Mutating an antibody Fv against a Coprothermobacter DUF3783 protein

The target was a DUF3783 domain-containing protein from Coprothermobacter, possibly a single domain of it: MVASERFLLFHGFTEEELHVLIKTCKTLFPDKDLVFAVTTETNMQWKVSELIEEVLKEHEYMKQQKGV

The starting design was an antibody Fv: VH: EVQLVESGGGLVQPGGSLRLSCATSGYVFTFYDIHWMRQAPGKGLEWVAGIEPKHGTPSHNQRFMDRFTISVDKSTSTAYMQMNSLRAEDTAVYYCARKRNLKRVKPSEYSPVWGQGTLVTVSS VL: DIQMTQSPSSLSASVGDRVTITCRASQDINSSLNWYQQKPGKAPKLLIYYASYLQSGVPSRFSGSGSGTDYTLTISSLQPEDFATYYCQQGYRTQWTFGQGTKVEIK

Predicted complex (target, then binder):
Amino acid sequence: MVASERFLLFHGFTEEELHVLIKTCKTLFPDKDLVFAVTTETNMQWKVSELIEEVLKEHEYMKQQKGV
Amino acid sequence: EVQLVESGGGLVQPGGSLRLSCATSGYVFTFYDIHWMRQAPGKGLEWVAGIEPKHGTPSHNQRFMDRFTISVDKSTSTAYMQMNSLRAEDTAVYYCARKRNLKRVKPSEYSPVWGQGTLVTVSS
Amino acid sequence: DIQMTQSPSSLSASVGDRVTITCRASQDINSSLNWYQQKPGKAPKLLIYYASYLQSGVPSRFSGSGSGTDYTLTISSLQPEDFATYYCQQGYRTQWTFGQGTKVEIK
Repeated sequence: MVASERFLLFHGFTEEELHVLIKTCKTLFPDKDLVFAVTTETNMQWKVSELIEEVLKEHEYMKQQKGV
Repeated sequence: EVQLVESGGGLVQPGGSLRLSCATSGYVFTFYDIHWMRQAPGKGLEWVAGIEPKHGTPSHNQRFMDRFTISVDKSTSTAYMQMNSLRAEDTAVYYCARKRNLKRVKPSEYSPVWGQGTLVTVSS
Repeated sequence: DIQMTQSPSSLSASVGDRVTITCRASQDINSSLNWYQQKPGKAPKLLIYYASYLQSGVPSRFSGSGSGTDYTLTISSLQPEDFATYYCQQGYRTQWTFGQGTKVEIK
């Protein structure tokens, strides 16, 4: 099964750089479900599969909370 | 609403034990680390320990490692701190707080949320 | 461990004064710095998170600035309800560290 989400993980960028990167990605792929995450000291301890799973779970949770 | 509610404080004699609870609600428990702080009367804030709830991975202030242990119960969205061999200097208000372990780009994602605290008094 | 050195330890000020409190980290904490206000008998109240973002419901006279190792909390015009103790806290590591606090007293 091909996932509908496009997952991007950022490491080591400043907040200003992240804002530019996210805006650019959304411009390039306006009709894709883009999911952005940033590494933290906590989540860097996880397996990549676990990190992706948790971020996607939160992504779905947040969509339900907003009604979007 | 997001809530963290500490409980389990009280009066205990030196050498005794207490188990503190941090009951959480209004958010997905595994998305946030839980931290415990304390404040002795007239003193500053002191970090005691933290725990990442997905794997139960703790981090400890070395000053307390031998006497205080922390854990989580994901099924009840509750964090615990077991305090053993209590001393008079452990008298304090104990707080829990959550901190984001999944970071999004919104600034509000960095904002910790604290409980109201629970008082532990260690006295003869 | 990241040490947080807060200064001054106390200060006296009058209503309307501009108050500045500084916090220095022993290493770069990448703006992962929070400021709290605490009144006697109350839990700490978050004022500023991630060095410069104002918490919802906090008056705009509070502001935070700084980066790297040096951070500042500013109260532009001190009000009677601002007499309290202020703490900085780094959240860069899984182990948190607080500054020792700054007591702001009425002159």

Numbering runs sequentially along each chain, with no antibody numbering scheme. Binder residues and mutations carry VH or VL, and residues without a prefix belong to the target. All structures and binding effects described here were computed, and none was measured.

The site combined an acidic helical face bearing E50, E54 and E58, a strand containing V38, and the stretch from T40 to W46. In the starting model, CDR-H1 and CDR-H2 met T42, W46 and the acidic face, while CDR-H3 reached across to V38 and I22. The light chain touched E15 and E41. Each mutant was made from the working design, meaning the best so far, and compared with it.

The first mutant, VL Y50H, replaced a CDR-L2 tyrosine that packed against E15. Predicted affinity was lower, and the mutation was dropped. The complex could not be modelled with confidence, so any explanation is tentative, but the smaller imidazole may have covered the glutamate side chain less well.

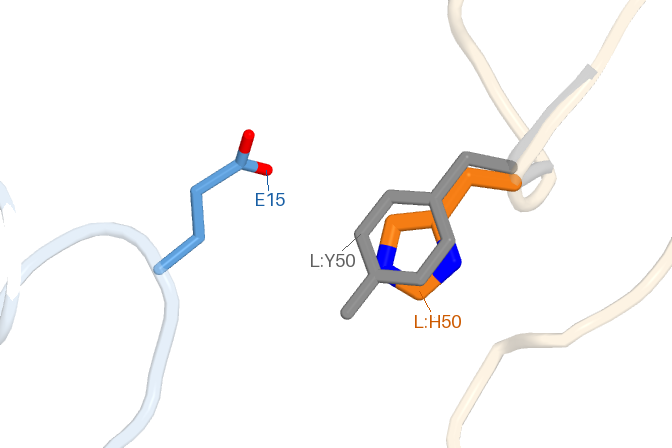
VL Y50H is laid onto the earlier design's pose beside E15, with the old side chain gray, the new one orange and target residues blue. Only one of the repeated predictions is pictured each time, with dashes for its possible hydrogen bonds; the discussion ignores those that don't recur across predictions.

In CDR-H1, VH D33Q altered an aspartate that lay against T42 and hydrogen bonded to it. This was predicted to be deleterious, and no reliable pose emerged. Glutamine can also hydrogen bond, but it is longer and uncharged, and perhaps could not meet the threonine at the same distance and angle.

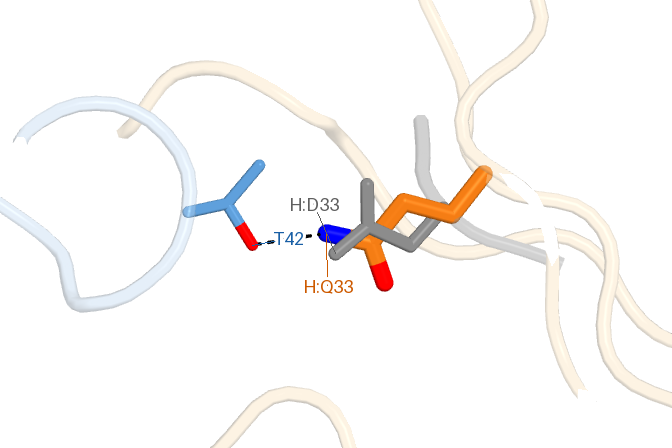
VH D33Q is shown with target T42.

VH F31W and VH E52D were tried together. The CDR-H1 phenylalanine had packed on K57 and E58, and the CDR-H2 glutamate on T42 and W46. Predicted affinity was higher, and the pair entered the working design. VH W31 packed against E58 and Y61 and hydrogen bonded to E54, something an indole NH can do and a phenyl ring cannot. VH D52 stayed against T42 and formed a hydrogen bond to W46, while nearby VH K54 also came to rest on W46. Better polar pairing probably helped, though neither mutation could be credited alone.

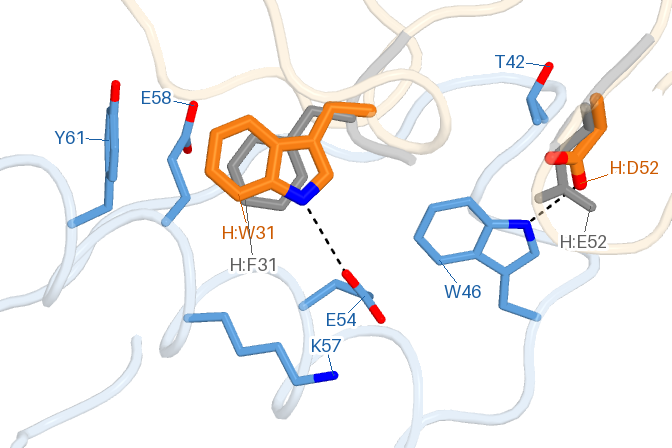
VH F31W and VH E52D are shown with T42, W46, E54, K57, E58 and Y61.

The next mutant combined VH W31L with VH V105I, changing the tryptophan that met E54, E58 and Y61 and a CDR-H3 valine that touched I22. The combination was predicted to be harmful and was set aside. Its placement on the target was uncertain. Leucine could not supply the indole's hydrogen bond, and isoleucine may have crowded the contact with I22, so either could have been responsible.

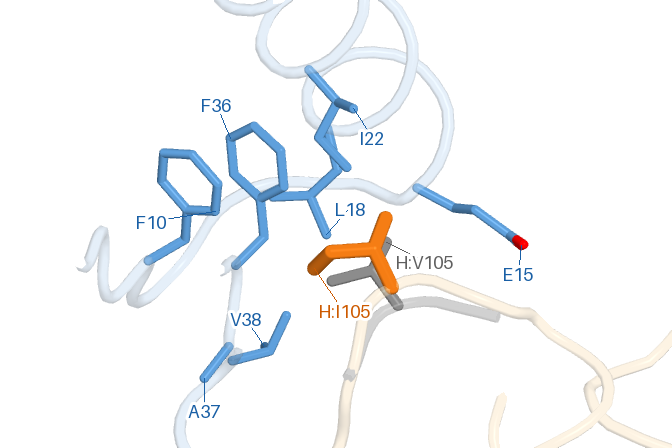
VH V105I is shown among target residues including L18, I22, F36, A37 and V38.

VL T94S removed a methyl group from a CDR-L3 threonine whose backbone hydrogen bonded to E41. The mutant had lower predicted affinity and lacked a dependable pose. Serine has the same backbone atoms, so the contact alone did not explain this. The branched threonine may have helped hold the loop in shape.

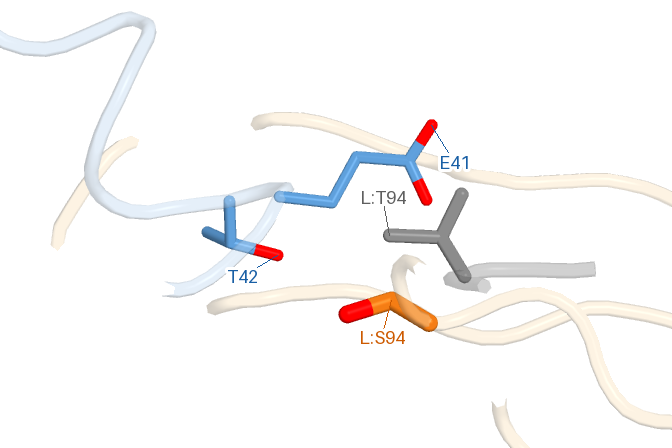
VL T94S is laid onto the earlier design's pose near E41 and T42.

VH L102D was paired with VL Y50R. The leucine, in CDR-H3, had nestled against W46, E54, V55 and E58, and the tyrosine had rested on E15. Predicted affinity was much lower, with no trustworthy model of the complex. Aspartate would have put a negative charge into a partly hydrophobic hollow rimmed by glutamates, a likely penalty, although the arginine's share was unknown.

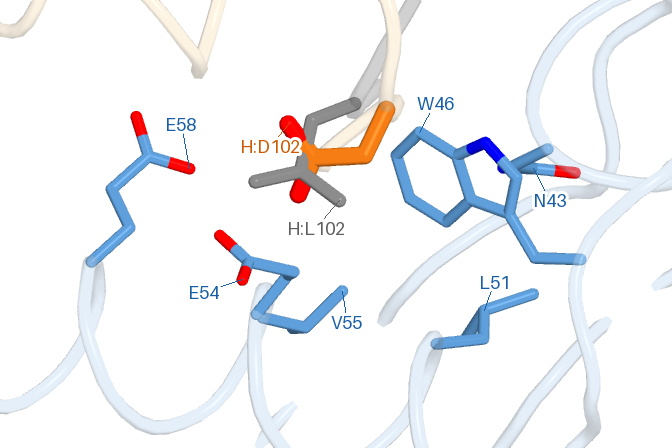
VH L102D is shown with N43, W46, L51, E54, V55 and E58.

With VL T94D, the threonine whose backbone bonded to E41 became an acid. The change was predicted to be strongly deleterious, and the binding mode was unresolved. Like serine, aspartate lacks threonine's branching next to the backbone. It would also have brought a carboxylate near E41, and that repulsion may account for the larger loss.

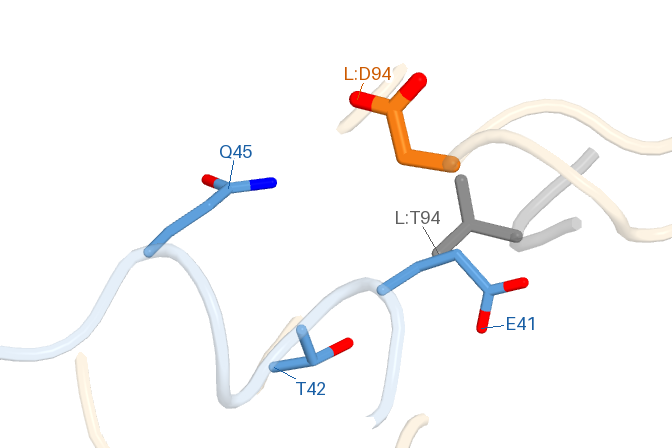
VL T94D is shown with E41, T42 and Q45.

VH H55W enlarged a CDR-H2 histidine that packed on W46 and hydrogen bonded to E50. Much lower affinity was predicted, and the Fv could not be placed reliably. Histidine offers a ring and a hydrogen bond donor in a small space. The bigger indole may have been unable to satisfy both partners at once.

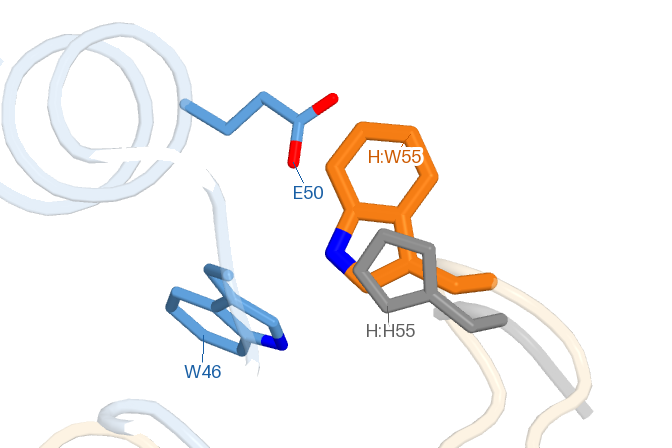
VH H55W is shown with W46 and E50.

Another mutant joined VH W31F to VH S111T. It returned the tryptophan beside E54, E58 and Y61 to phenylalanine and changed a CDR-H3 serine that had no steady contact with the target. The pair was predicted to be very harmful, and its pose was doubtful. Losing the bond to E54 was one plausible cause, but the threonine could also have disturbed CDR-H3, so this did not isolate the tryptophan's value.

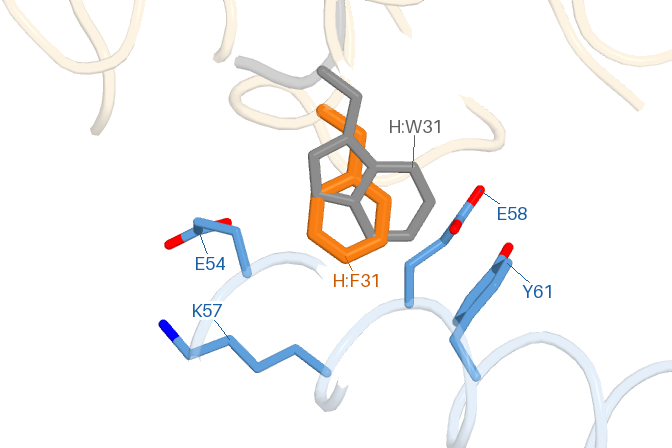
VH W31F is shown with E54, K57, E58 and Y61.

VH N101Y changed a CDR-H3 asparagine that packed against T42 and W46 and made backbone hydrogen bonds to T40 and N43. Predicted affinity was lower, and modelling gave no convincing complex. A large ring in this close-fitting spot may have pushed the backbone away from its partners.

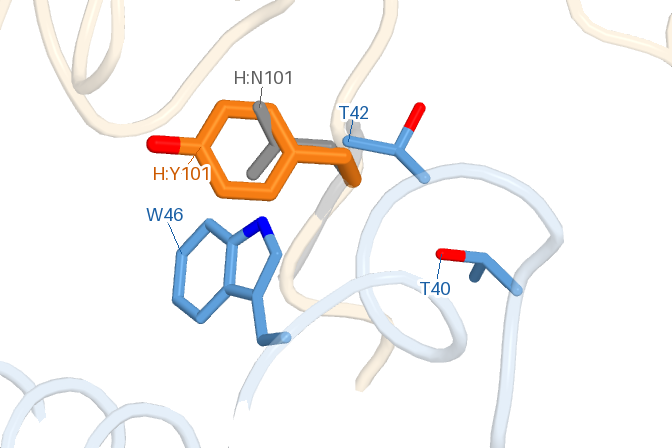
VH N101Y is shown with T40, T42 and W46.

VH R104T shortened a CDR-H3 arginine that, in the working design, formed a salt bridge with E58 and hydrogen bonded to H59 and the backbone of F36. The mutation was predicted to be deleterious and was not kept. Threonine still touched E58 but made none of those polar interactions. It likely lacked both the reach and the charge to link the helix and the strand.

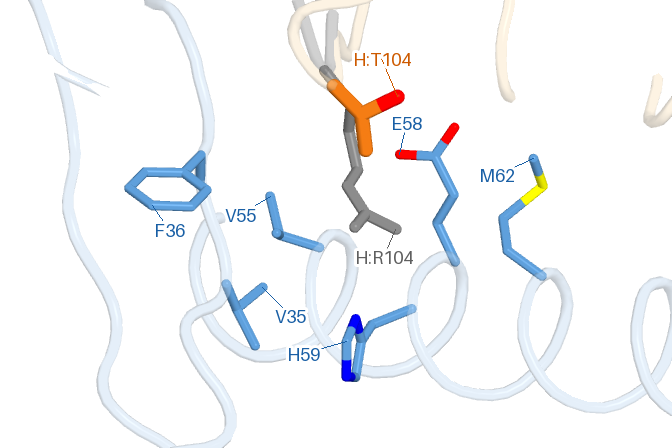
VH R104T is shown with V35, F36, V55, E58, H59 and M62.

VH L102D was then combined with VL Y53R, replacing the leucine against W46, E54, V55 and E58 and a CDR-L2 tyrosine that only grazed H19. Predicted affinity was far lower, and no pose could be trusted. Two mutants with large predicted losses now shared this aspartate, which cast suspicion on it, although it was never tested alone.

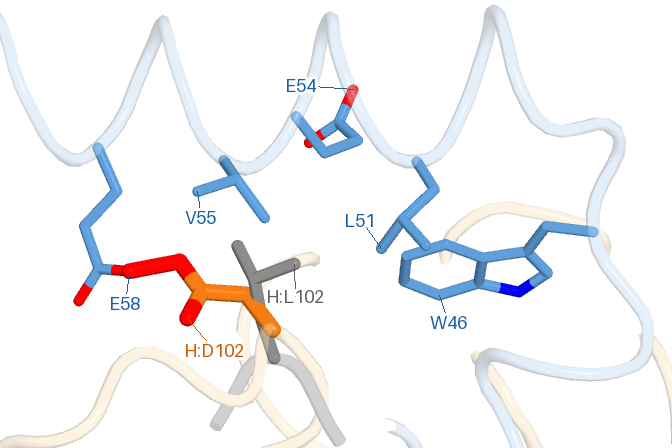
VH L102D is shown with W46, L51, E54, V55 and E58.

VH K54W exchanged a CDR-H2 lysine that lay along W46, E50 and E54 and formed a salt bridge with E54. This was predicted to be highly deleterious, and the arrangement of the complex was unclear. A flexible cation suits such an acidic patch, and tryptophan presumably gave up that attraction while adding rigid bulk.

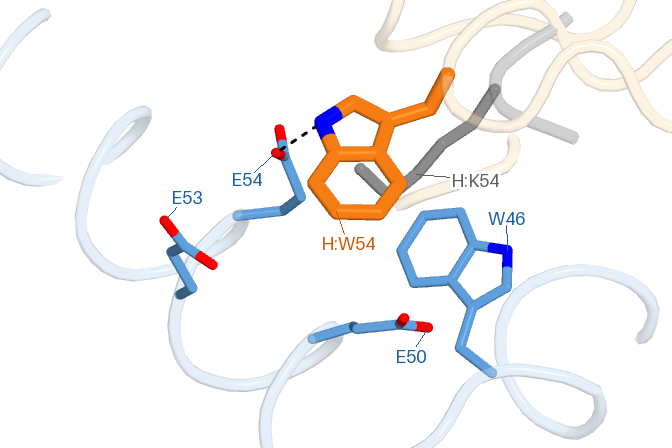
VH K54W is shown with W46, E50, E53 and E54.

VH K103G removed the side chain of a CDR-H3 lysine that packed on V38 and T40 and shared a backbone-to-backbone hydrogen bond with V38. The mutation was predicted to be beneficial and joined the working design. Glycine kept the backbone bond and lost the packing, so the contacts did not explain the gain. The long, charged lysine may have been awkward to accommodate so close to the strand.

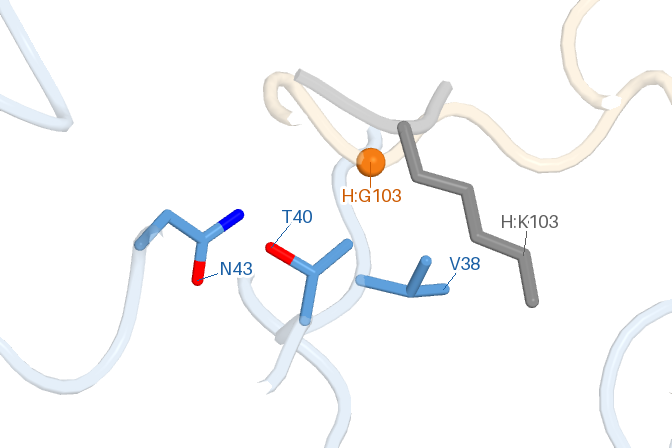
VH K103G is shown with V38, T40 and N43.

VH G103L put a hydrophobic side chain on that glycine, whose only contact was the backbone bond to V38. Predicted affinity was lower, so glycine stayed. The bond survived, but leucine found no packing of its own. Elsewhere, VH L102 gained contact with V55, while VH W31 lost its hydrogen bond to E54 and its packing on K57. Leucine seemed to add bulk without a useful fit.

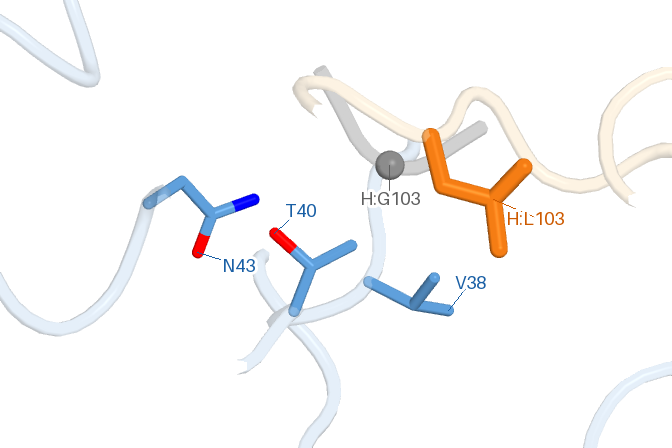
VH G103L is shown with V38, T40 and N43.

VH D33H and VH G103Y together changed the aspartate bonded to T42 and the glycine bonded to V38. The mutant was predicted to be severely harmful and could not be positioned with confidence. Both positions had already fared worse with a larger residue, so either ring, or both, may have fitted poorly.

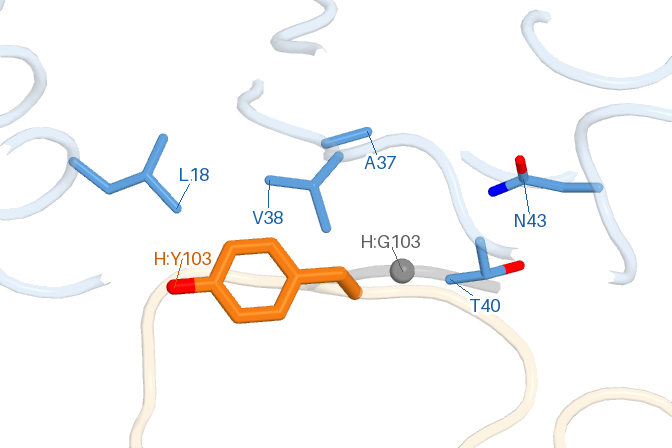
VH G103Y is shown with L18, A37, V38, T40 and N43.

VH D52R came with VL Y50W. The aspartate had touched T42 and hydrogen bonded to W46, and the tyrosine had packed on E15. Predicted affinity was much lower, again without a credible pose. Arginine cannot accept a hydrogen bond as aspartate does, and tryptophan may have fitted badly against E15, but their effects could not be separated.

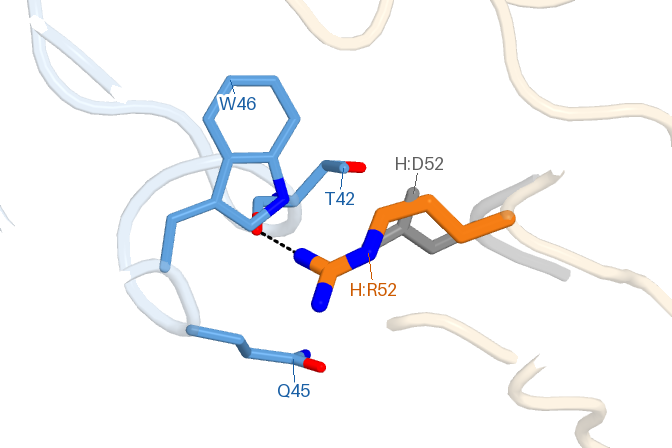
VH D52R is shown with T42, Q45 and W46.

VH G103P introduced a ring at the glycine whose backbone bonded to V38. It was predicted to be helpful and was carried forward. Proline has no backbone NH, but its carbonyl can still accept a hydrogen bond, and the link to V38 remained while the ring packed on T40. VH L102 left E58 and settled against N43, L51 and V55. VH W31 lost its contacts with E54 and K57, as it had with leucine, so those losses did not distinguish the two outcomes. The position appeared to prefer a compact residue, and proline may also have stiffened the loop in a suitable shape.

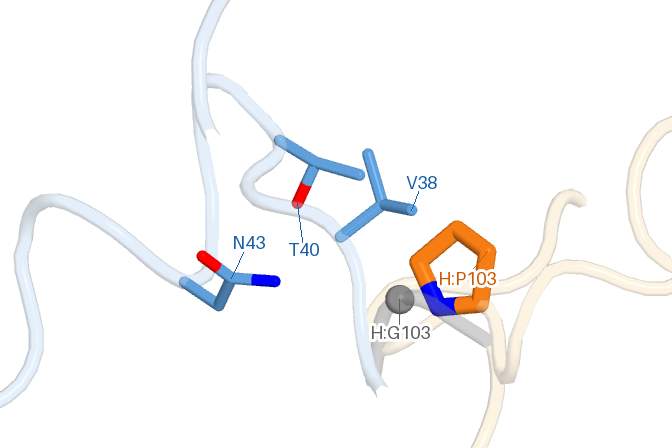
VH G103P is shown with V38, T40 and N43.

That mutant was the best design overall. It carried VH F31W, VH E52D and VH K103P, had a confidently modelled interface, and had much higher predicted affinity than the start.

Its sequence was: VH: EVQLVESGGGLVQPGGSLRLSCATSGYVFTWYDIHWMRQAPGKGLEWVAGIDPKHGTPSHNQRFMDRFTISVDKSTSTAYMQMNSLRAEDTAVYYCARKRNLPRVKPSEYSPVWGQGTLVTVSS VL: DIQMTQSPSSLSASVGDRVTITCRASQDINSSLNWYQQKPGKAPKLLIYYASYLQSGVPSRFSGSGSGTDYTLTISSLQPEDFATYYCQQGYRTQWTFGQGTKVEIK

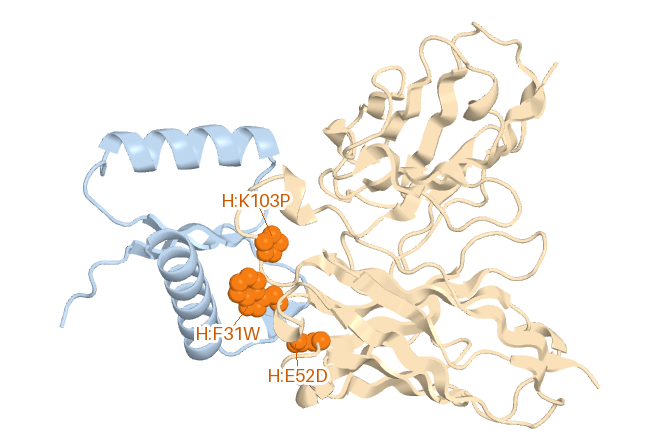
The whole final complex is shown with the target pale blue, the binder pale orange and the side chains that differ from the start as orange spheres.

The predictions favored a CDR-H3 fitted closely between the target's strand and acidic helix. That meant a small polar VH N101 near T40 and N43, a hydrophobic VH L102 against W46, L51 and V55, a compact VH P103 with its backbone bonded to V38, and a long, positive VH R104 reaching F36, E58 and H59. VH V105 supplied nonpolar contact with L18, I22, F36 and A37.

Around this loop, the predictions favored short acids at VH 33 and VH 52 for T42 and W46, with lysine at VH 54 and histidine at VH 55 facing the glutamates. Tryptophan at VH 31 covered E58 and Y61, though its benefit was seen only together with VH D52. Tyrosine at VL 50 and threonine at VL 94 were preferred beside E15 and E41. The changes to avoid, on these predictions, were acids near the target's glutamates, loss of the positive charges at VH 54 and VH 104, and bulky side chains at VH 33, VH 55, VH 101 and VH 103.